Designing a nanobody against a DUF2845 domain-containing protein

The target is a DUF2845 domain-containing protein from Betaproteobacteria.

Target sequence: MLKKYAAAVIMTAICSLSNAQAAPNQAPVKGGLCYGTPQALNCEHLGKVTVKEIYEKGWRVVAYVKEGPNTVTVVIEEQR

Starting nanobody: DVQLVESGGGLVQPGGSLRLSCAYSGSSSRLLLADWYRQAPGKERELVAGILVAGTGYADSTNYADSVKGRFTISRDSAKNTVYLQMNSLKPEDTAVYYCNAELRRSGTDPDYWGQGTQVTVSS

Modelled complex:
């Protein structure tokens, strides 16, 4: 009886303390702006890319606005 | 080489709905961006809705004029080479000629080209 409960209490306390002390420190997700045409956007962090390449590189389009007939400004965000 | 055909306009009562279509075709008609514009008599052409294509496997992005948010929805069907504008809760102020414009990957599409458009009239 005693040994069984004492082991469980000790393991629970150790796990709780370890989790709190080892909580991961993650960097903020990066964001950026792109300008250009859908075929040739000049993007912060990514350089010259297409819209598809934004996603292939692990980013996503959050929003966009039309600037001219063929030109857009695109807001991008790194995906975790 | 590239063709854009607008359709689906008509006369509708306030509160009604219409769906506009913009069919695009050509030997390499891969859509990159499409917009719906409208122009009422005596007014400048204004952007109504846009869709920025992300490509297969990724979600497209959309943009709307404030005056149509929540009432209009832009969408596309790549199998049919068509862009749609679903217009719900129509108001008399939506009366205009609606034009589509599309940017295609290997397109001969001229950004300044505006076809005939399709008339939408909202009247009681």
């Amino acid at each position: 009886m005693l040994k069984k409960y004492a082991a469980a209490v000790i393991m629970t306390a150790i796990c709780s303390l370890s989790n709190a002390q080892a909580a991961p420190n993650q960097a903020p997700v990066k964001g950026g702006l792109c300008y250009g045409t859908p075929q040739a956007l000049n993007c912060e962090h990514l350089g010259k890319v297409t819209v598809k390449e934004i996603y292939e590189k692990g980013w996503r389009v959050v929003a966009y606005v039309k600037e001219g007939p063929n030109t857009v400004t695109v807001v991008i965000e790194e995906q975790r | 080489d590239v063709q854009l055909v607008e359709s689906g306009g008509g006369l509708v009562q306030p509160g009604g709905s219409l769906r506009l279509s913009c069919a695009y075709s050509g030997s390499s008609s891969r859509l990159l961006l499409a917009d719906w514009y409208r122009q009422a008599p005596g007014k400048e052409r204004e952007l109504v809705a846009g869709i920025l294509v992300a490509g297969t496997g990724y979600a497209d992005s959309t943009n709307y004029a404030d005056s149509v948010k929540g009432r209009f929805t832009i969408s596309r069907d790549s199998a049919k080479n068509t862009v749609y504008l679903q217009m719900n809760s129509l108001k008399p102020e939506d009366t205009a000629v609606y034009y589509c414009n599309a940017e295609l990957r290997r397109s001969g599409t001229d950004p300044d080209y505006w076809g005939q458009g399709t008339q939408v009239t909202v009247s009681s």

Residues are numbered sequentially along each chain, without an antibody numbering scheme. All structures and outcomes here are computed predictions, and none has been measured.

In the starting design, CDR1 residues L32 and L33 rest against the target's P38, while D35 forms a salt bridge with target K66. In CDR2, the backbone of G50 and I51 hydrogen-bonds to Y64 on a target strand, L52 lies among target P38, V51 and Y64, and A54 and Y58 meet a target helix around Y55. Framework residues S61 and N63 also touch target Y64, and CDR3's E103 reaches target N70. Each candidate is built from and compared with the template, the best design so far, initially this one.

1. D35E/L52R, in CDR1 and CDR2, is predicted to be severely damaging. The nanobody adopts a different pose: E35 meets target Y35 and T71 instead of pairing with K66, and R52 leaves the leucine's largely nonpolar site for target Y35. Either the longer acid or the new positive charge could be responsible.

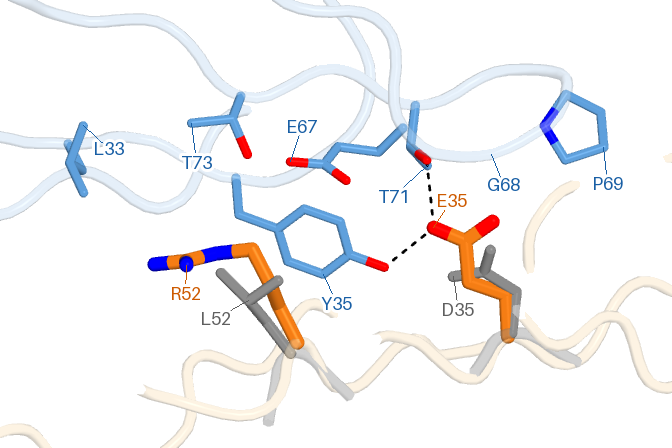
D35E/L52R near target Y35 and T71, with the old binder laid onto the new pose, old side chains in gray, new ones in orange and target residues in blue. In every panel, a dashed line is a polar contact in that particular model; the text goes by what most predictions agree on, which may be fewer bonds.

2. For G50S in CDR2, the predicted effect is negative. Serine keeps the backbone hydrogen bond to target Y64 and adds a further bond and packing there. These gains do not explain the result; perhaps even a small side chain strains the close approach that glycine allows.

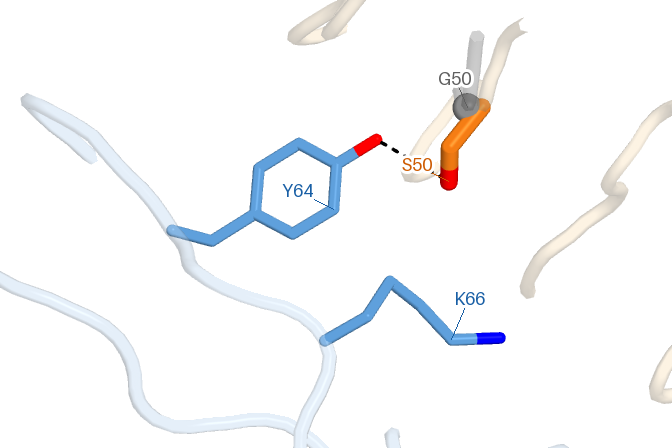
G50S with target Y64 and K66.

3. L32Y/V53I, spanning CDR1 and CDR2, is predicted to be damaging. Tyrosine covers target P38 and Q39 as leucine did, position 53 still only grazes target V51, and binder D112 gains contact with target P69. The contacts show no clear cause, and neither enlargement can be singled out.

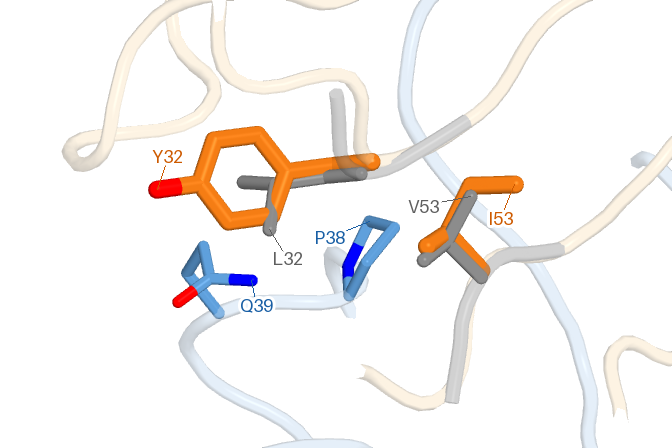
L32Y/V53I with target P38 and Q39.

4. The predicted effect of L32P/L52I is strongly negative. Both leucines lie against target P38 in the template, and without them no reliable binding arrangement emerges. Proline constrains the CDR1 backbone and isoleucine moves a branch nearer the CDR2 backbone, but this candidate cannot separate their effects.

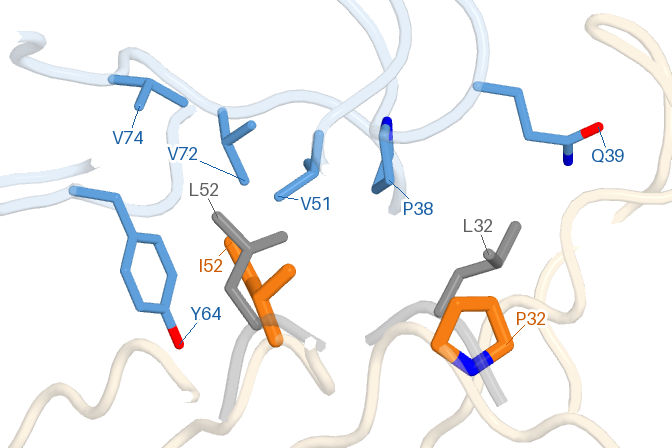
L32P/L52I laid onto the template's pose, with target P38, Q39, V51 and Y64.

5. G50Q is predicted to be highly damaging. The complex, in which G50 had bonded to target Y64, can no longer be placed with confidence. Since glutamine fares worse than serine, there is probably little room for a side chain here.

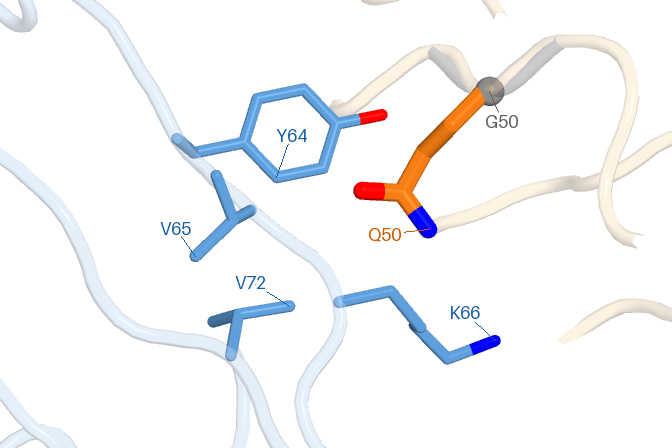
G50Q laid onto the template's pose, with target Y64, V65 and K66.

6. With L32P alone, the predicted effect is again strongly negative. Leucine's fit against target P38 and Q39 gives way to an uncertain pose, perhaps because proline is shorter and distorts the loop. This replacement is enough to account for candidate 4, leaving the effect of L52I unknown.

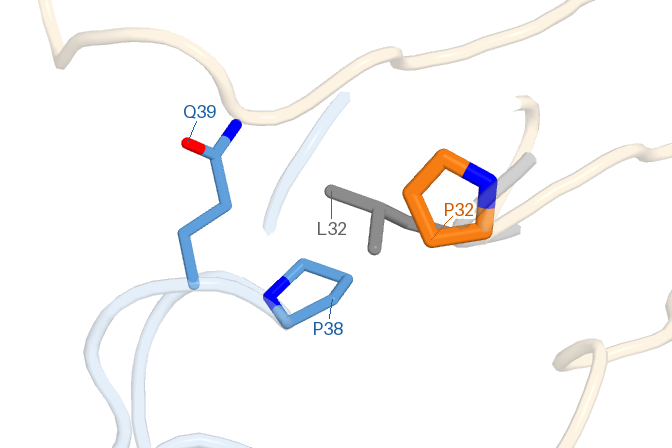
L32P laid onto the template's pose, with target P38 and Q39.

7. A54P in CDR2 is predicted to be damaging. Proline retains alanine's contact with target Y55 and also reaches target V51 on the same helix. The extra nonpolar contact may not repay the restriction placed on the loop's backbone.

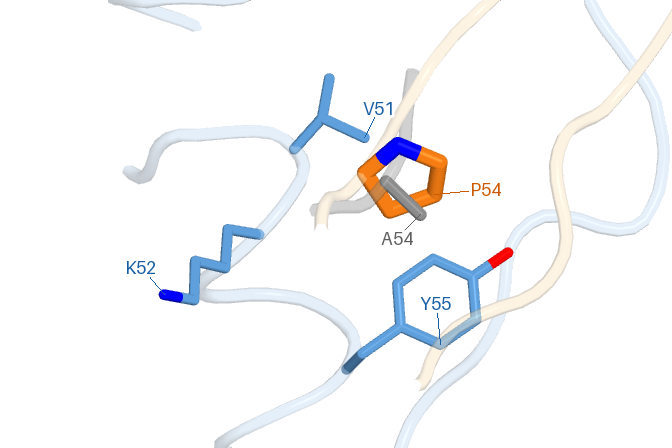
A54P with target V51, K52 and Y55.

8. Y58H, also in CDR2, has a strongly negative predicted effect. Tyrosine lies across target K52, Y55 and E56, whereas histidine touches only Y55. The smaller ring seems unable to span this face of the helix.

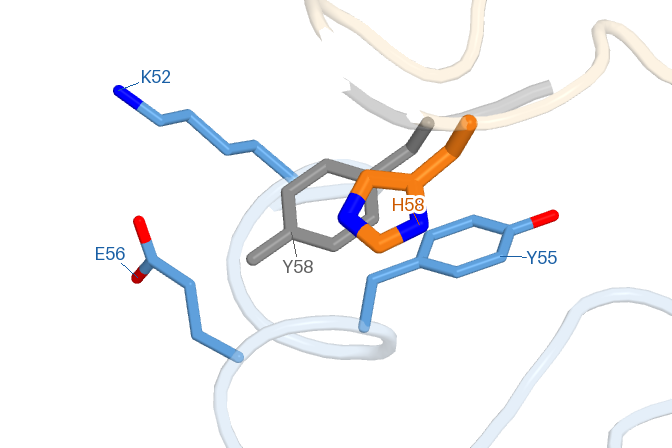
Y58H with target K52, Y55 and E56.

9. Combining CDR2 and CDR3 replacements, A54P/E103D is predicted to be severely damaging. P54 again meets target V51 and Y55, while the shorter D103 scarcely reaches target N70. Binder S61 trades target Y64 for a hydrogen bond to Y55, and binder L52 and D112 pick up target V61 and P69, respectively. The loss exceeds that of A54P alone, suggesting that shortening residue 103 adds to the cost.

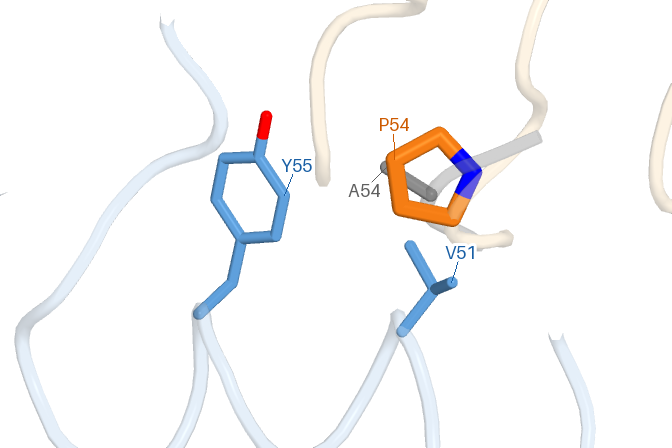
A54P with target V51 and Y55.

10. P111S in CDR3 is predicted to be advantageous. Neither proline nor serine touches the target consistently, so direct contacts do not explain the gain; a less constrained loop may settle more favorably. This candidate becomes the template. In it, binder N101 hydrogen-bonds to target K66, and binder L33 lies against target Y64, K66 and V72.

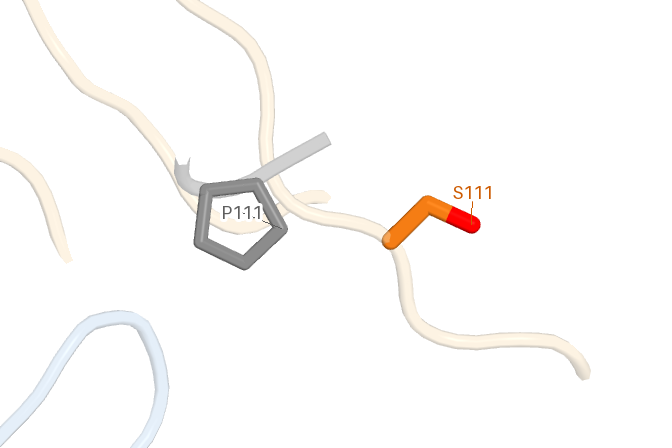
P111S with the old binder laid onto the new pose and no target residue near enough to draw.

11. For N101R in CDR3, the predicted effect is strongly negative. The neutral asparagine bonds to target K66, but with arginine no dependable pose is found. A long, positive side chain probably crowds and repels that lysine.

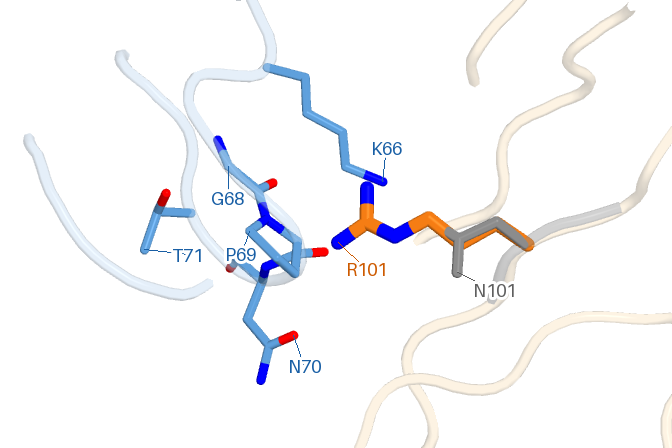
N101R laid onto the template's pose, with target K66, P69 and N70.

12. L52E is predicted to be highly damaging. Leucine fits among target P38, V51 and Y64, while glutamate leaves the binding arrangement unresolved. Burying a charge among these mostly nonpolar groups is likely costly, which may also apply to the arginine in candidate 1.

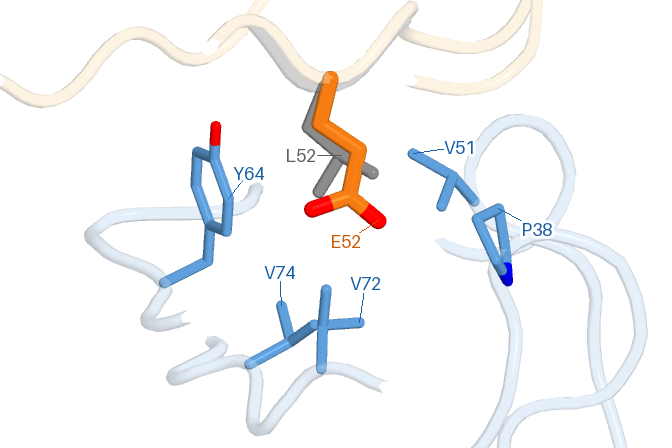
L52E laid onto the template's pose, with target P38, V51 and Y64.

13. G50P has a strongly negative predicted effect. The pose that held glycine against target Y64 becomes uncertain. Proline adds bulk, restricts the backbone and lacks an amide hydrogen, so it fits the inference from serine and glutamine that this close approach needs glycine.

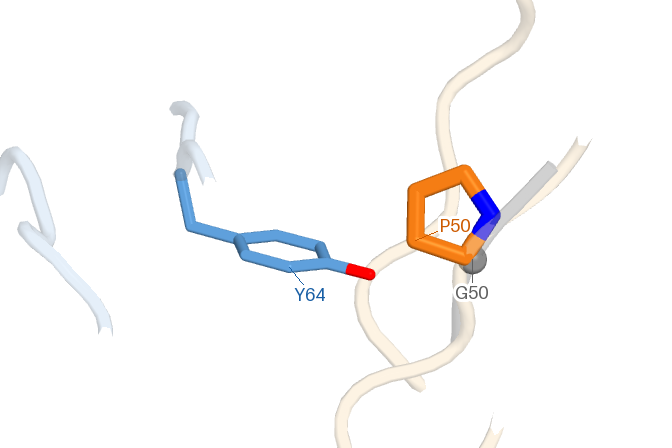
G50P laid onto the template's pose, with target Y64.

14. L32I is predicted to be severely damaging. Isoleucine still touches target P38 and Q39, but the neighboring binder L33 loses target Y64 and V72. Branching closer to the backbone may shift CDR1, suggesting that shape matters here as well as hydrophobicity.

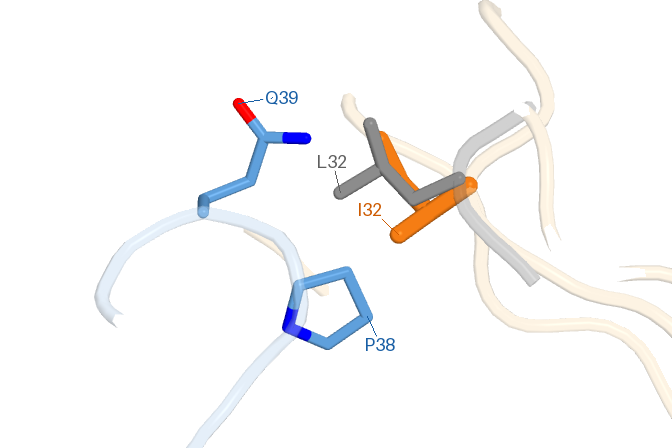
L32I with target P38 and Q39.

15. The predicted effect of L33F/E103A, in CDR1 and CDR3, is strongly negative. F33 keeps target K66 and V72 but exchanges Y64 for P38 and N70. A103 still touches target N70, and binder D110 gains a backbone hydrogen bond to it, while binder D35 no longer packs against target K66. The bulkier ring may disturb the lysine's surroundings, although the alanine could also contribute.

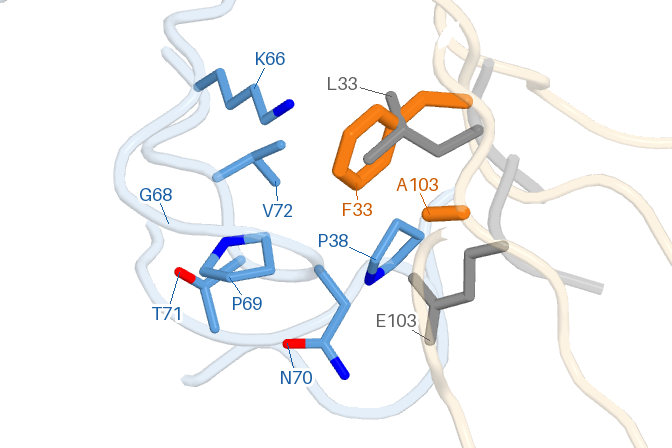
L33F/E103A with target P38, K66, N70 and V72.

16. G55D/N101R, in CDR2 and CDR3, is predicted to be highly damaging. Where glycine only brushed target K52, D55 forms a salt bridge with it and touches target Y55, but sits near the negative target E56. R101 hydrogen-bonds to target N70 and the P69 backbone, yet replaces the bond to K66 with like-charge proximity. Binder L33 loses target Y64, K66 and V72. Because N101R is already very costly alone, G55D cannot be judged.

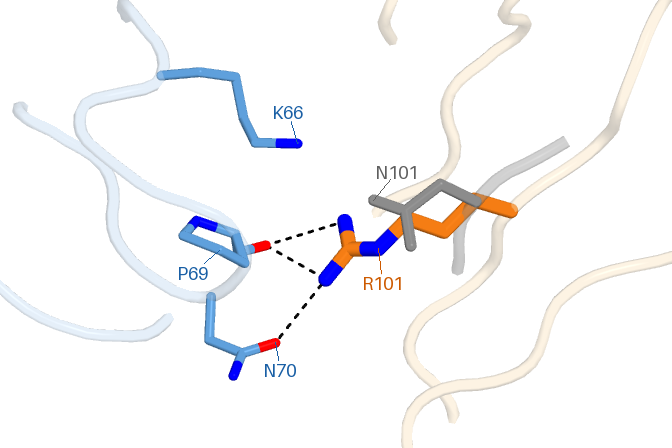
N101R with target K66, P69 and N70.

17. For I51Q in CDR2, the predicted effect is negative. The backbone hydrogen bond to target Y64 survives, but binder L33 loses target V72. A nonpolar side chain at 51 may help support the neighboring loop in a way that glutamine cannot.

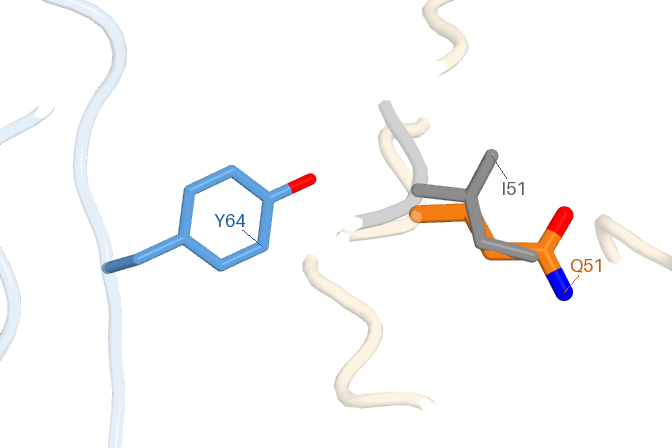
I51Q with target Y64.

18. L33K/I51T is predicted to be severely damaging. No convincing pose remains to preserve L33's contacts with target Y64, K66 and V72 or I51's backbone bond to Y64. Lysine would put a positive charge near K66, and threonine offers less nonpolar bulk; either or both could matter.

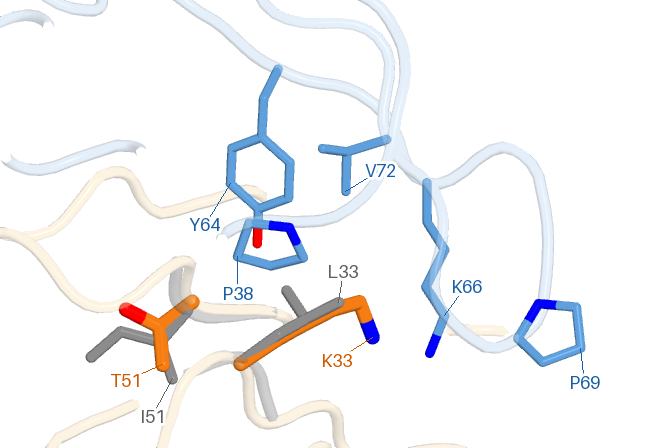
L33K/I51T laid onto the template's pose, with target Y64, K66 and V72.

19. I51M/E103Y is predicted to be advantageous. Methionine stays nonpolar and keeps the backbone bond to target Y64. Y103 retains glutamate's contact with target N70 and extends to P38, although binder L33 loses target Y64. An aromatic ring against proline is a plausible source of the gain, but neither replacement is tested alone. Both are carried forward.

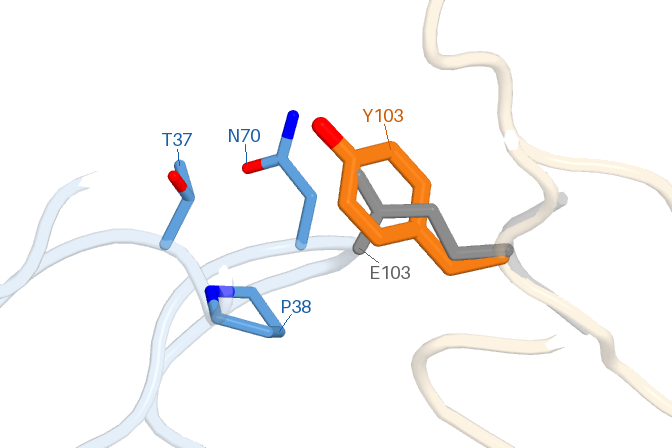
E103Y with target T37, P38 and N70, the old binder laid onto the new pose.

The best design overall is candidate 19, which carries I51M/E103Y/P111S. It is predicted to be far better than the starting design, with a confidently modelled interface.

Final nanobody: DVQLVESGGGLVQPGGSLRLSCAYSGSSSRLLLADWYRQAPGKERELVAGMLVAGTGYADSTNYADSVKGRFTISRDSAKNTVYLQMNSLKPEDTAVYYCNAYLRRSGTDSDYWGQGTQVTVSS

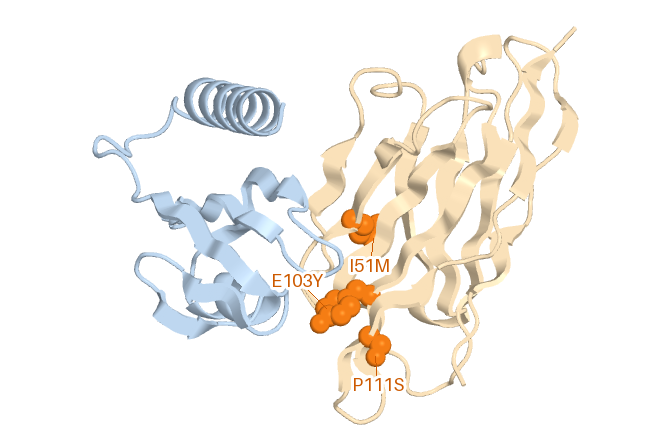
The final complex, with the target in pale blue, the binder in pale orange and side chains that differ from the start as orange spheres.

Along the target strand at Y64, the predictions favor glycine at binder position 50 and a nonpolar residue at 51, both bonding through the backbone, with framework S61 and N63 alongside. They favor leucine at 52 among target P38, V51 and Y64, and alanine at 54 with a full tyrosine ring at 58 against the target helix. Target K66 is best served by binder D35 and a neutral hydrogen-bonding partner, N101.

Around target P38, the predictions favor leucines at binder positions 32 and 33, the latter also reaching target N70 and V72 in the final design, while binder R105 meets target Q39. They also favor tyrosine at 103, at least alongside M51, and serine at 111, away from the interface. They argue against adding a side chain at 50, a charge at 52, a positive group near target K66, proline at 32 or 54, isoleucine at 32 and a smaller ring at 58. Extra contacts alone are a poor guide, since several candidates gain them and still fare worse.